A two-helix minibinder on the small ribosomal subunit protein uS8c

The target is uS8c from flowering plants (Mesangiospermae), a protein of the small subunit of the chloroplast ribosome. The binder is a 76-residue minibinder. All structures and binding effects described here are computed by a model, not measured at the bench.

Target sequence: MGRRILNDALRTMVNADRRGKATALLQPISGVMVSFLNIMKHRGYIKNFEVIDPHRVGKINVELHGRIKDCKALTYRQDLRAKEIEQYRIRMLPTRQWGYVVVTTPNGVLDHEEAIRQNVGGQVLGYFH

Starting binder: GEGGDVPLPGETREEHIVRLFAKIRSQFDVLEETIELLIEAIEDGNEEQQRSHIRFLRRLIPAIIRNIREFLRLLQ

Predicted complex (target, then binder):
Amino acid sequence: MGRRILNDALRTMVNADRRGKATALLQPISGVMVSFLNIMKHRGYIKNFEVIDPHRVGKINVELHGRIKDCKALTYRQDLRAKEIEQYRIRMLPTRQWGYVVVTTPNGVLDHEEAIRQNVGGQVLGYFH
Amino acid sequence: GEGGDVPLPGETREEHIVRLFAKIRSQFDVLEETIELLIEAIEDGNEEQQRSHIRFLRRLIPAIIRNIREFLRLLQ
Repeated sequence: MGRRILNDALRTMVNADRRGKATALLQPISGVMVSFLNIMKHRGYIKNFEVIDPHRVGKINVELHGRIKDCKALTYRQDLRAKEIEQYRIRMLPTRQWGYVVVTTPNGVLDHEEAIRQNVGGQVLGYFH
Repeated sequence: GEGGDVPLPGETREEHIVRLFAKIRSQFDVLEETIELLIEAIEDGNEEQQRSHIRFLRRLIPAIIRNIREFLRLLQ
């Protein structure tokens, strides 16, 4: 999936959440998009999501509850070593108290807290807060 | 195995297998996206991004292989 396509899907979700919608429908989908949404669900930024018709062009229905301020995927990937993740987070997120950087790593798609805990770096996928 | 994925405290063998499978699936999703990004970088003539994705693949592919080997070991 192209960089713009992932970011456009995430923007659709954020716009729906800002408008107070109960759900948002995302397409086209990818495995890393599902992983990104799993992280958002774990961190309490979305209620739930469901993958519909995954055997062809699938869709994701996301259940929302108004907790997303912003969510973006980067247009290109930056390499980060494990020890650089915290400094990157401080630079990219508007507040130091909440928000997550999402990283593709050799251990899978992780948020910055999990990447630091596992001591693994990777490529920045995006962020949400 | 040495260097293999180990069970979490209190985790059954079956739970370990399921968790390892989920990790492998996530690694394959990352692999697919990284290959797509590498192809785009080649088409765009972006040598810096090509090197970045190749360097990342050189870390990712062995990690996948190790987890697949451990997964098969757990199924014995």

Two binder helices form the contact surface. On helix 1, Ser26 hydrogen-bonds to the backbone of target Val109, Gln27 does the same at target Pro106 while lying against Asn107, Asp29 rests on Gly31, and Val30 covers Thr104 and Gly108. Further along, Glu33 touches target Val32 and forms a salt bridge with Arg77, and Leu37 lies over Arg3 and Arg77. On helix 2, Ser52 hydrogen-bonds to target Asp79 and Gln123, His53 meets Arg77 and Gln123, and Arg55 pairs with Asp79. Phe56 fills a patch made by target Thr104, Thr105, Pro106, Gly122 and Gln123, while Arg59, Leu60 and Ala63 close around Pro106. In each round below, changes are made to the parent, the best design so far, and are kept only if the prediction improves.

The first round makes the change p.Asp29Asn/Ser52Asp/Leu60Asp, one residue on helix 1 and two on helix 2. The modelled interface deteriorates, and the parent stays. The binder settles in a different pose: Asn29 loses its steady contact with target Gly31, Asp52 now pairs with target Arg43 and hydrogen-bonds to Tyr100, and Asp60 no longer covers Pro106. An acid at position 52 would probably be repelled by target Asp79, which may contribute to the shift.

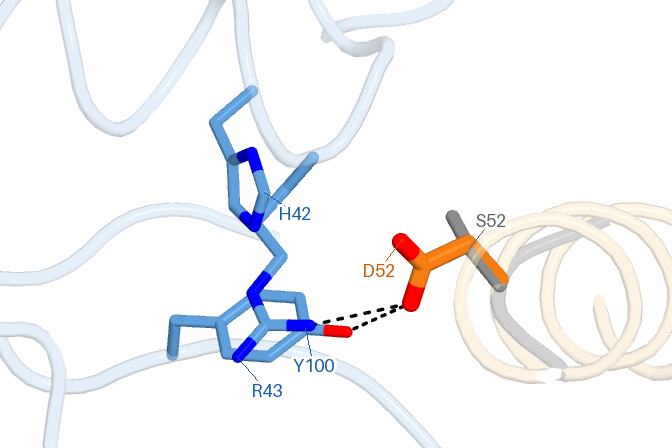
The change p.Ser52Asp near target His42, Arg43 and Tyr100, with the old side chain gray, the new one orange, the target's residues blue, and the old binder laid onto the new pose. In every panel, a dashed line is a polar contact in that particular model; the text goes by what most predictions agree on, which may be fewer bonds.

Next comes p.Gln27Glu/Val30Asn/Arg55Gln, made to the same starting design. It is predicted to diminish binding severely, so the parent is unchanged. The model offers no trustworthy placement for this variant. In the parent, Gln27 bonds to the backbone of target Pro106, Val30 covers Thr104 and Gly108, and Arg55 pairs with Asp79. Losing the positive charge opposite Asp79 is one likely cost among the three.

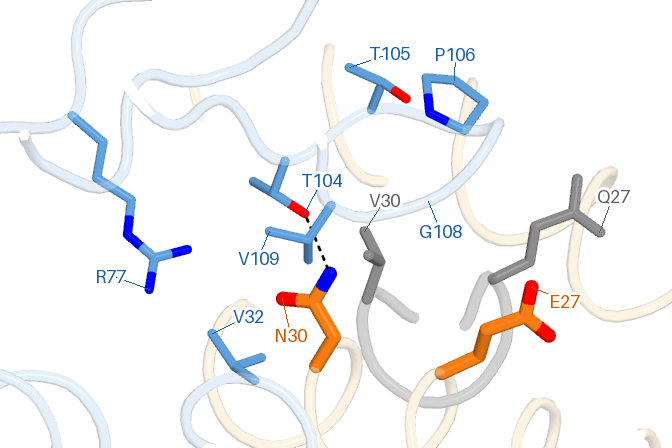
The changes p.Val30Asn and p.Gln27Glu beside target Val32, Arg77, Thr104, Thr105, Pro106, Gly108 and Val109.

Another round combines p.Asp29Glu/Glu33Ala/Arg55Tyr. Predicted binding is far weaker, and the parent is retained. No reliable pose emerges. Two of the parent's salt bridges depend on the replaced residues: Glu33 with target Arg77, and Arg55 with target Asp79. Neither alanine nor tyrosine carries a charge to replace them, which plausibly accounts for part of the damage.

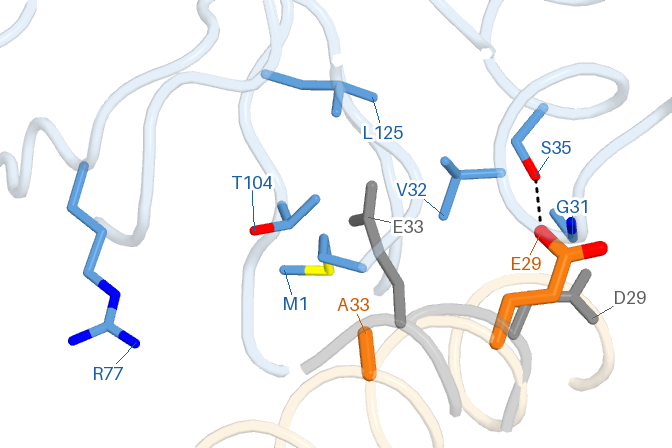
The changes p.Asp29Glu and p.Glu33Ala near target Met1, Gly31, Val32, Ser35, Arg77, Thr104 and Leu125.

The following change is p.Glu33Arg/Glu40Arg/Phe56Ile. It is predicted to destabilize the complex strongly, and it is not carried forward. The modelled position of the variant cannot be relied on. Glu33 faces target Arg77 and Glu40 lies loosely near Gly2 and Arg3, so both arginines would bring positive charge towards positive charge. Phe56 also gives up its aromatic ring, and the three effects cannot be separated.

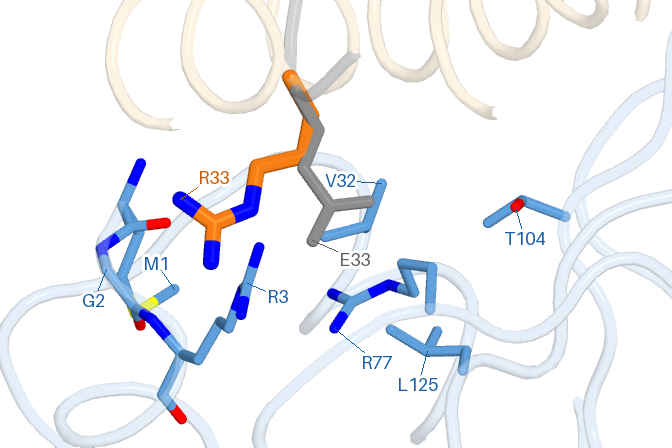
The change p.Glu33Arg near target Met1, Gly2, Arg3, Val32, Arg77, Thr104 and Leu125, with the variant laid onto the earlier design's pose.

In the next round, p.Ser26Gln/Phe28Leu/Gln49Leu alters two helix 1 residues and one at the start of helix 2. The prediction is neutral, and the parent stays. Gln26 keeps the hydrogen bond to the backbone of target Val109. Residue 28 has no steady target contact before or after, and residue 49 only grazes the target, at Tyr76 and Arg77 as glutamine and at Arg77 as leucine. With so little altered at the interface, a flat result is unsurprising.

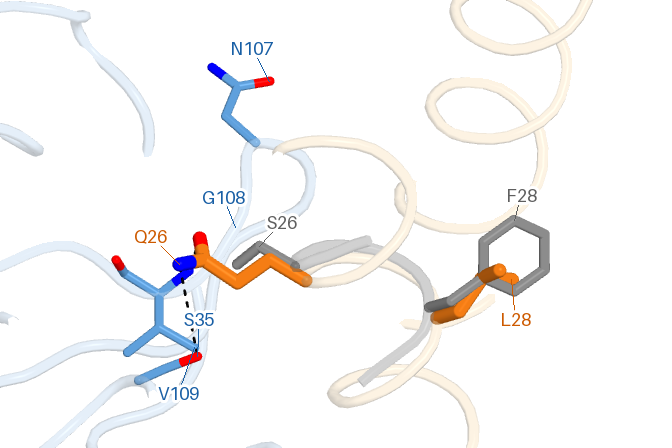
The changes p.Ser26Gln and p.Phe28Leu near target Ser35, Asn107, Gly108 and Val109.

Now p.Glu33Pro/Ser52Gly/Phe56Tyr is tried. The modelled interface deteriorates greatly, leaving the parent in place. The model cannot settle on a binding pose. Proline is a poor fit within a helix, and position 33 lies inside helix 1, so the helix itself may be disturbed as well as the salt bridge to target Arg77. Gly52 also lacks the side chain that reaches target Asp79 and Gln123.

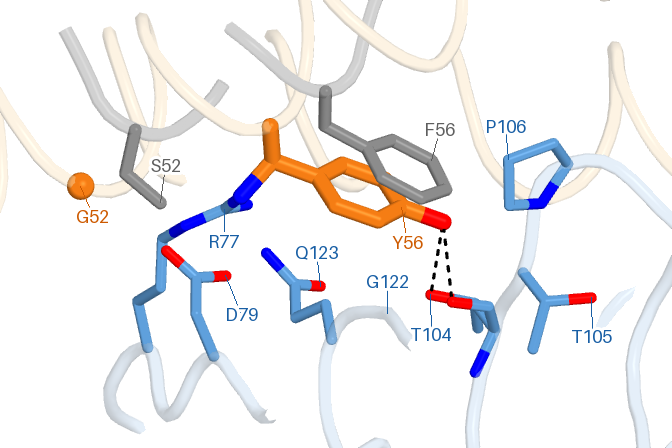
The changes p.Phe56Tyr and p.Ser52Gly near target Arg77, Asp79, Thr104, Thr105, Pro106, Gly122 and Gln123.

The next combination, p.Gln27Tyr/Val30Ser/Glu40Arg, lies entirely on helix 1. It is predicted to be highly deleterious, and the parent continues. Again the placement is too uncertain to interpret. Val30 is a greasy contact for target Thr104 and Gly108; serine is smaller and more polar, so it would probably cover them less well. The other two changes may matter just as much.

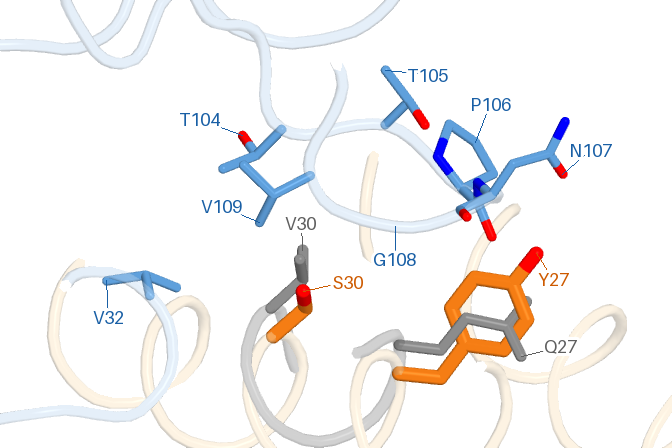
The changes p.Val30Ser and p.Gln27Tyr near target Val32, Thr104, Thr105, Pro106, Asn107, Gly108 and Val109, with the variant laid onto the earlier design's pose.

This round makes p.Asp29Lys/Glu33Gln/Leu60Arg. Predicted binding drops sharply, and the changes are dropped. There is no dependable model of the bound variant. Gln33 has no charge with which to hold target Arg77, and Arg60 replaces a hydrophobic side chain that lies on target Pro106. Either loss could contribute, as could the charge reversal at position 29.

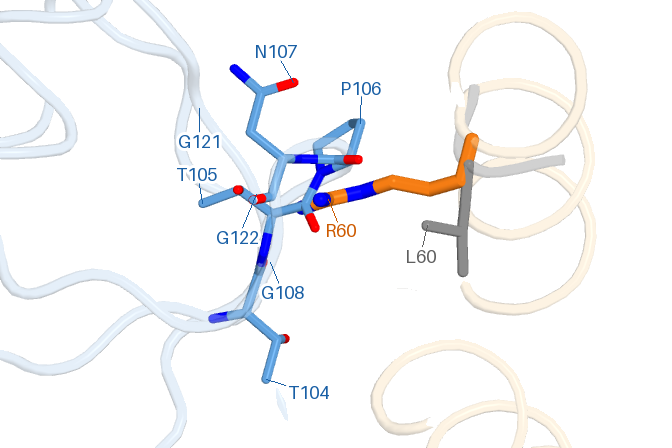
The change p.Leu60Arg near target Thr104, Thr105, Pro106, Asn107, Gly108, Gly121 and Gly122, with the variant laid onto the earlier design's pose.

Position 23, early in helix 1, is altered next, together with 26 and 52: p.Lys23Ala/Ser26Leu/Ser52Tyr. The combination is predicted to weaken binding by a wide margin, and the parent remains. No clear pose is found. Lys23 merely brushes target Asn107, whereas Ser26 and Ser52 both hydrogen-bond to the target. The leucine side chain cannot hydrogen-bond at all, a probable cost at position 26.

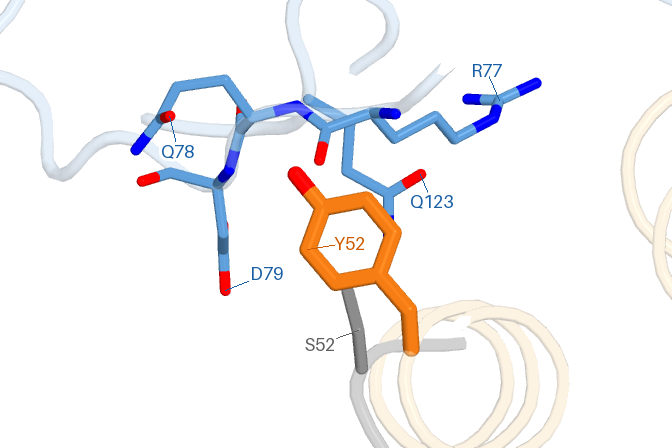
The change p.Ser52Tyr near target Arg77, Gln78, Asp79 and Gln123.

A single change follows, p.Gln27Asp. It is predicted to be deleterious, and the parent keeps Gln27. Asp27 loses both the hydrogen bond to the backbone of target Pro106 and the contact with Asn107, and only skims Gly108. Phe56 and Leu60 also lose their hold on target Pro106. New hydrogen bonds from Lys23, Ser26 and Asp29 do not compensate. Aspartate's shorter side chain probably reaches less far than glutamine's.

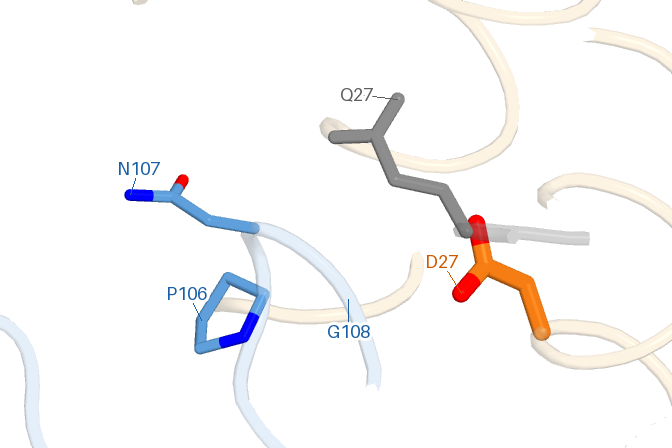
The change p.Gln27Asp near target Pro106, Asn107 and Gly108.

Three helix 1 residues change in p.Asp29Glu/Glu33Asn/Leu37Ile. Predicted binding is weaker, and the parent is kept. Glu29 still touches target Gly31 and adds a hydrogen bond to Ser35, while polar contacts appear from Glu40, Asp44 and Glu48. Against this, Asn33 has only a hydrogen bond to target Arg77 where a salt bridge stood, and Ile37 no longer touches Arg3. The lost charge pairing may outweigh the gains.

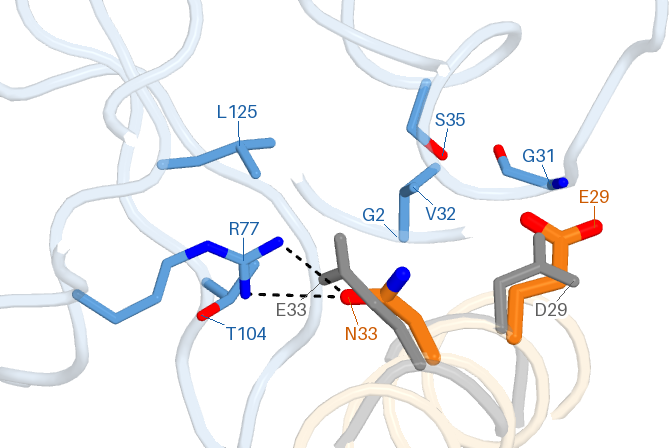
The changes p.Glu33Asn and p.Asp29Glu near target Gly2, Gly31, Val32, Ser35, Arg77, Thr104 and Leu125.

Position 33 is then changed alone, as p.Glu33Asp. The modelled interface improves, and this design becomes the parent. Asp33 does what Glu33 did, lying against target Val32 and forming the salt bridge with Arg77. The acid is retained on a shorter side chain, but the listed contacts are the same and do not explain the gain.

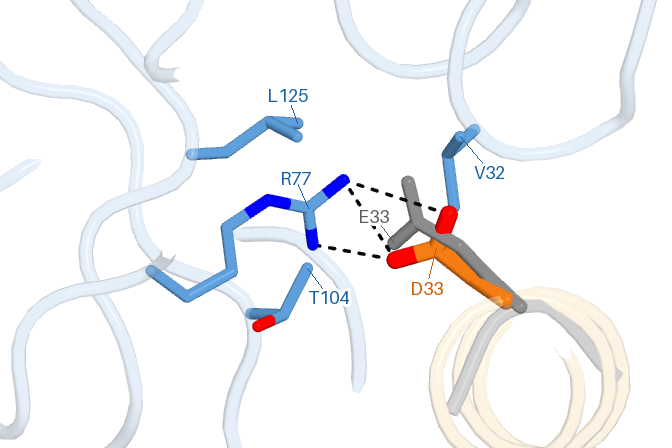
The change p.Glu33Asp near target Val32, Arg77, Thr104 and Leu125.

To that parent the next round adds p.Ser26Asn/Glu43Gln/Asp44Glu. It is predicted to boost binding, and all three changes are carried forward. Asn26 keeps the hydrogen bond to the backbone of target Val109, gains one to Ser35, and rests on Gly108 and Val109. At the far end of helix 1, Glu44 forms a salt bridge with target Arg3, while Gln43 just reaches Met1. The extra polar contacts may help, though the changes are not tested apart.

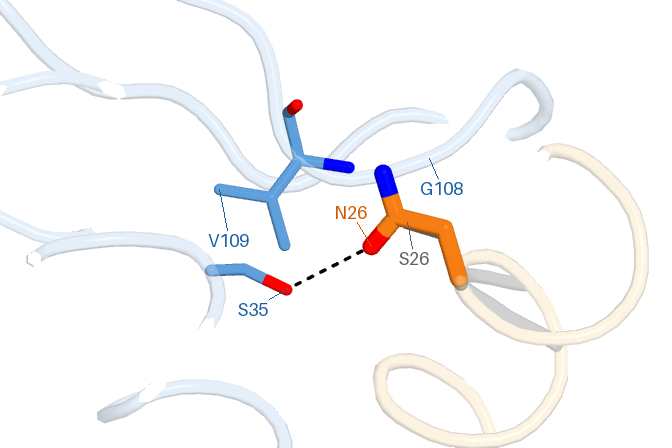
The change p.Ser26Asn near target Ser35, Gly108 and Val109.

On helix 2, p.Ser52His is made alone. The change is predicted to be deleterious, and Ser52 stays in the parent. His52 keeps the hydrogen bonds to target Asp79 and Gln123 and even lies against Asp79. Elsewhere, however, Glu44 loses its salt bridge with target Arg3, Gln49 leaves Tyr76, and His53 loses its bond to Gln123. The bulkier ring may push its surroundings out of place.

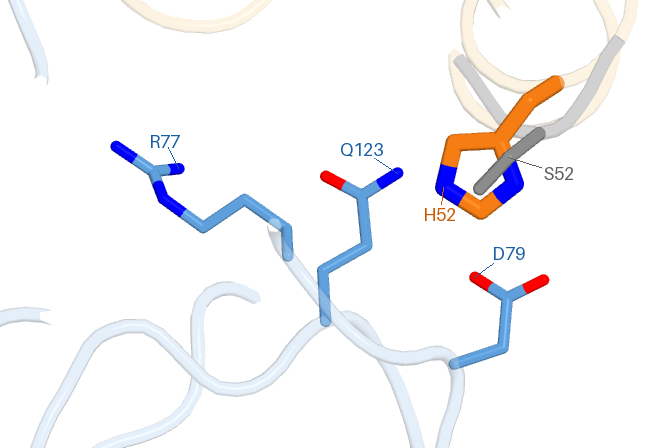
The change p.Ser52His near target Arg77, Asp79 and Gln123.

The next combination is p.Thr12Ser/Asp29Phe/Asn67Asp. It is predicted to stabilize the complex, and the design becomes the new parent. Phe29 covers target Gly31, as Asp29 did, and now Val32 too; a large hydrophobic ring suits that surface better than a small charged group, a likely source of the gain. Residues 12, in a loop, and 67, on helix 2, have no steady target contact before or after, but their influence is not ruled out.

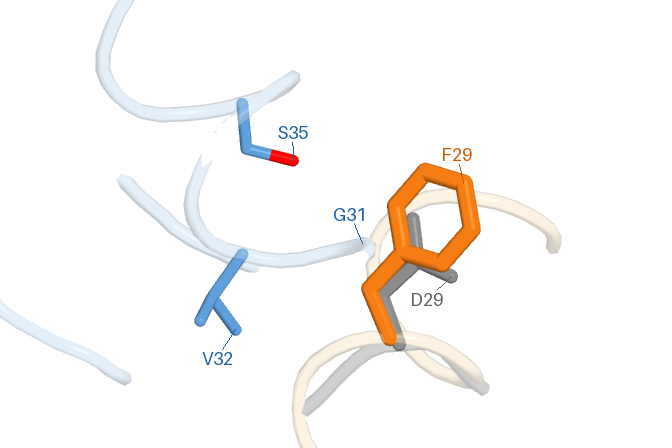
The change p.Asp29Phe near target Gly31, Val32 and Ser35.

Gln27 is revisited alone, as p.Gln27Leu. Predicted binding is weaker, and the parent keeps its glutamine. Leu27 lies against target Pro106 and Asn107 but cannot make the hydrogen bond to the Pro106 backbone. Nearby, Asn26 loses its contact with Gly108 and Val109, and Phe29 comes away from Val32. Greasy contact alone does not seem to replace glutamine's polar group.

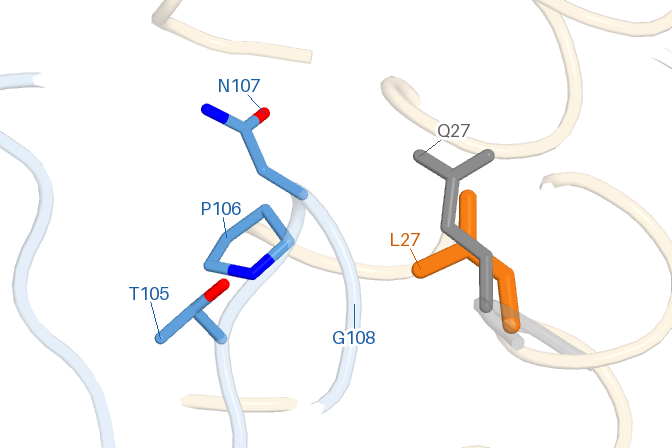
The change p.Gln27Leu near target Thr105, Pro106, Asn107 and Gly108.

The last round makes p.Asp33Thr/Leu37Phe/Phe56Tyr. The modelled interface deteriorates drastically, and the parent stands. The variant has no pose worth reading in detail. Thr33 cannot maintain the salt bridge that Asp33 forms with target Arg77, a probable loss; the shares of Phe37 and Tyr56 remain unknown.

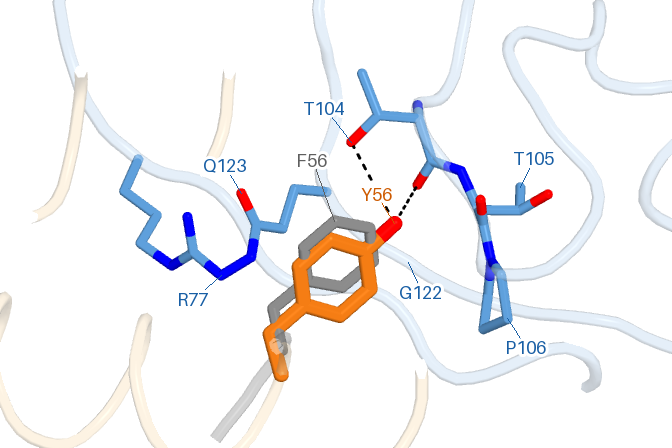
The change p.Phe56Tyr near target Arg77, Thr104, Thr105, Pro106, Gly122 and Gln123.

The best design is therefore the parent of that last round, carrying p.Thr12Ser/Ser26Asn/Asp29Phe/Glu33Asp/Glu43Gln/Asp44Glu/Asn67Asp. Its predicted binding is far stronger than that of the starting design, and its modelled interface is confident.

Final binder: GEGGDVPLPGESREEHIVRLFAKIRNQFFVLEDTIELLIEAIQEGNEEQQRSHIRFLRRLIPAIIRDIREFLRLLQ

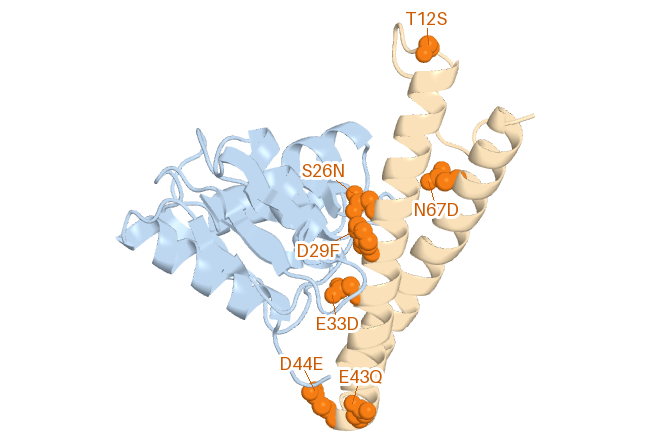
The whole final complex, with the target pale blue, the binder pale orange, and the side chains that differ from the start shown as orange spheres.

Taken together, the predictions favor a binder that matches this target's charges and covers its hydrophobic patches. Position 33 needs an acid facing target Arg77: aspartate is best, and every uncharged or positive replacement accompanies a loss, though always alongside other changes. Position 27 wants glutamine, since aspartate and leucine each fail alone. Position 26 favors a side chain that can hydrogen-bond near target Val109, with asparagine the most promising. Position 29 appears to suit phenylalanine over target Gly31 and Val32. Position 52 favors small, polar serine; histidine alone is worse.

Other lessons are less certain because the changes came in groups. It seems wise to keep Arg55 opposite target Asp79, Val30 on Thr104 and Gly108, and Phe56 and Leu60 around Pro106. It also seems wise to avoid proline within helix 1, positive charge near target Arg3 and Arg77, and charged groups in place of Leu60.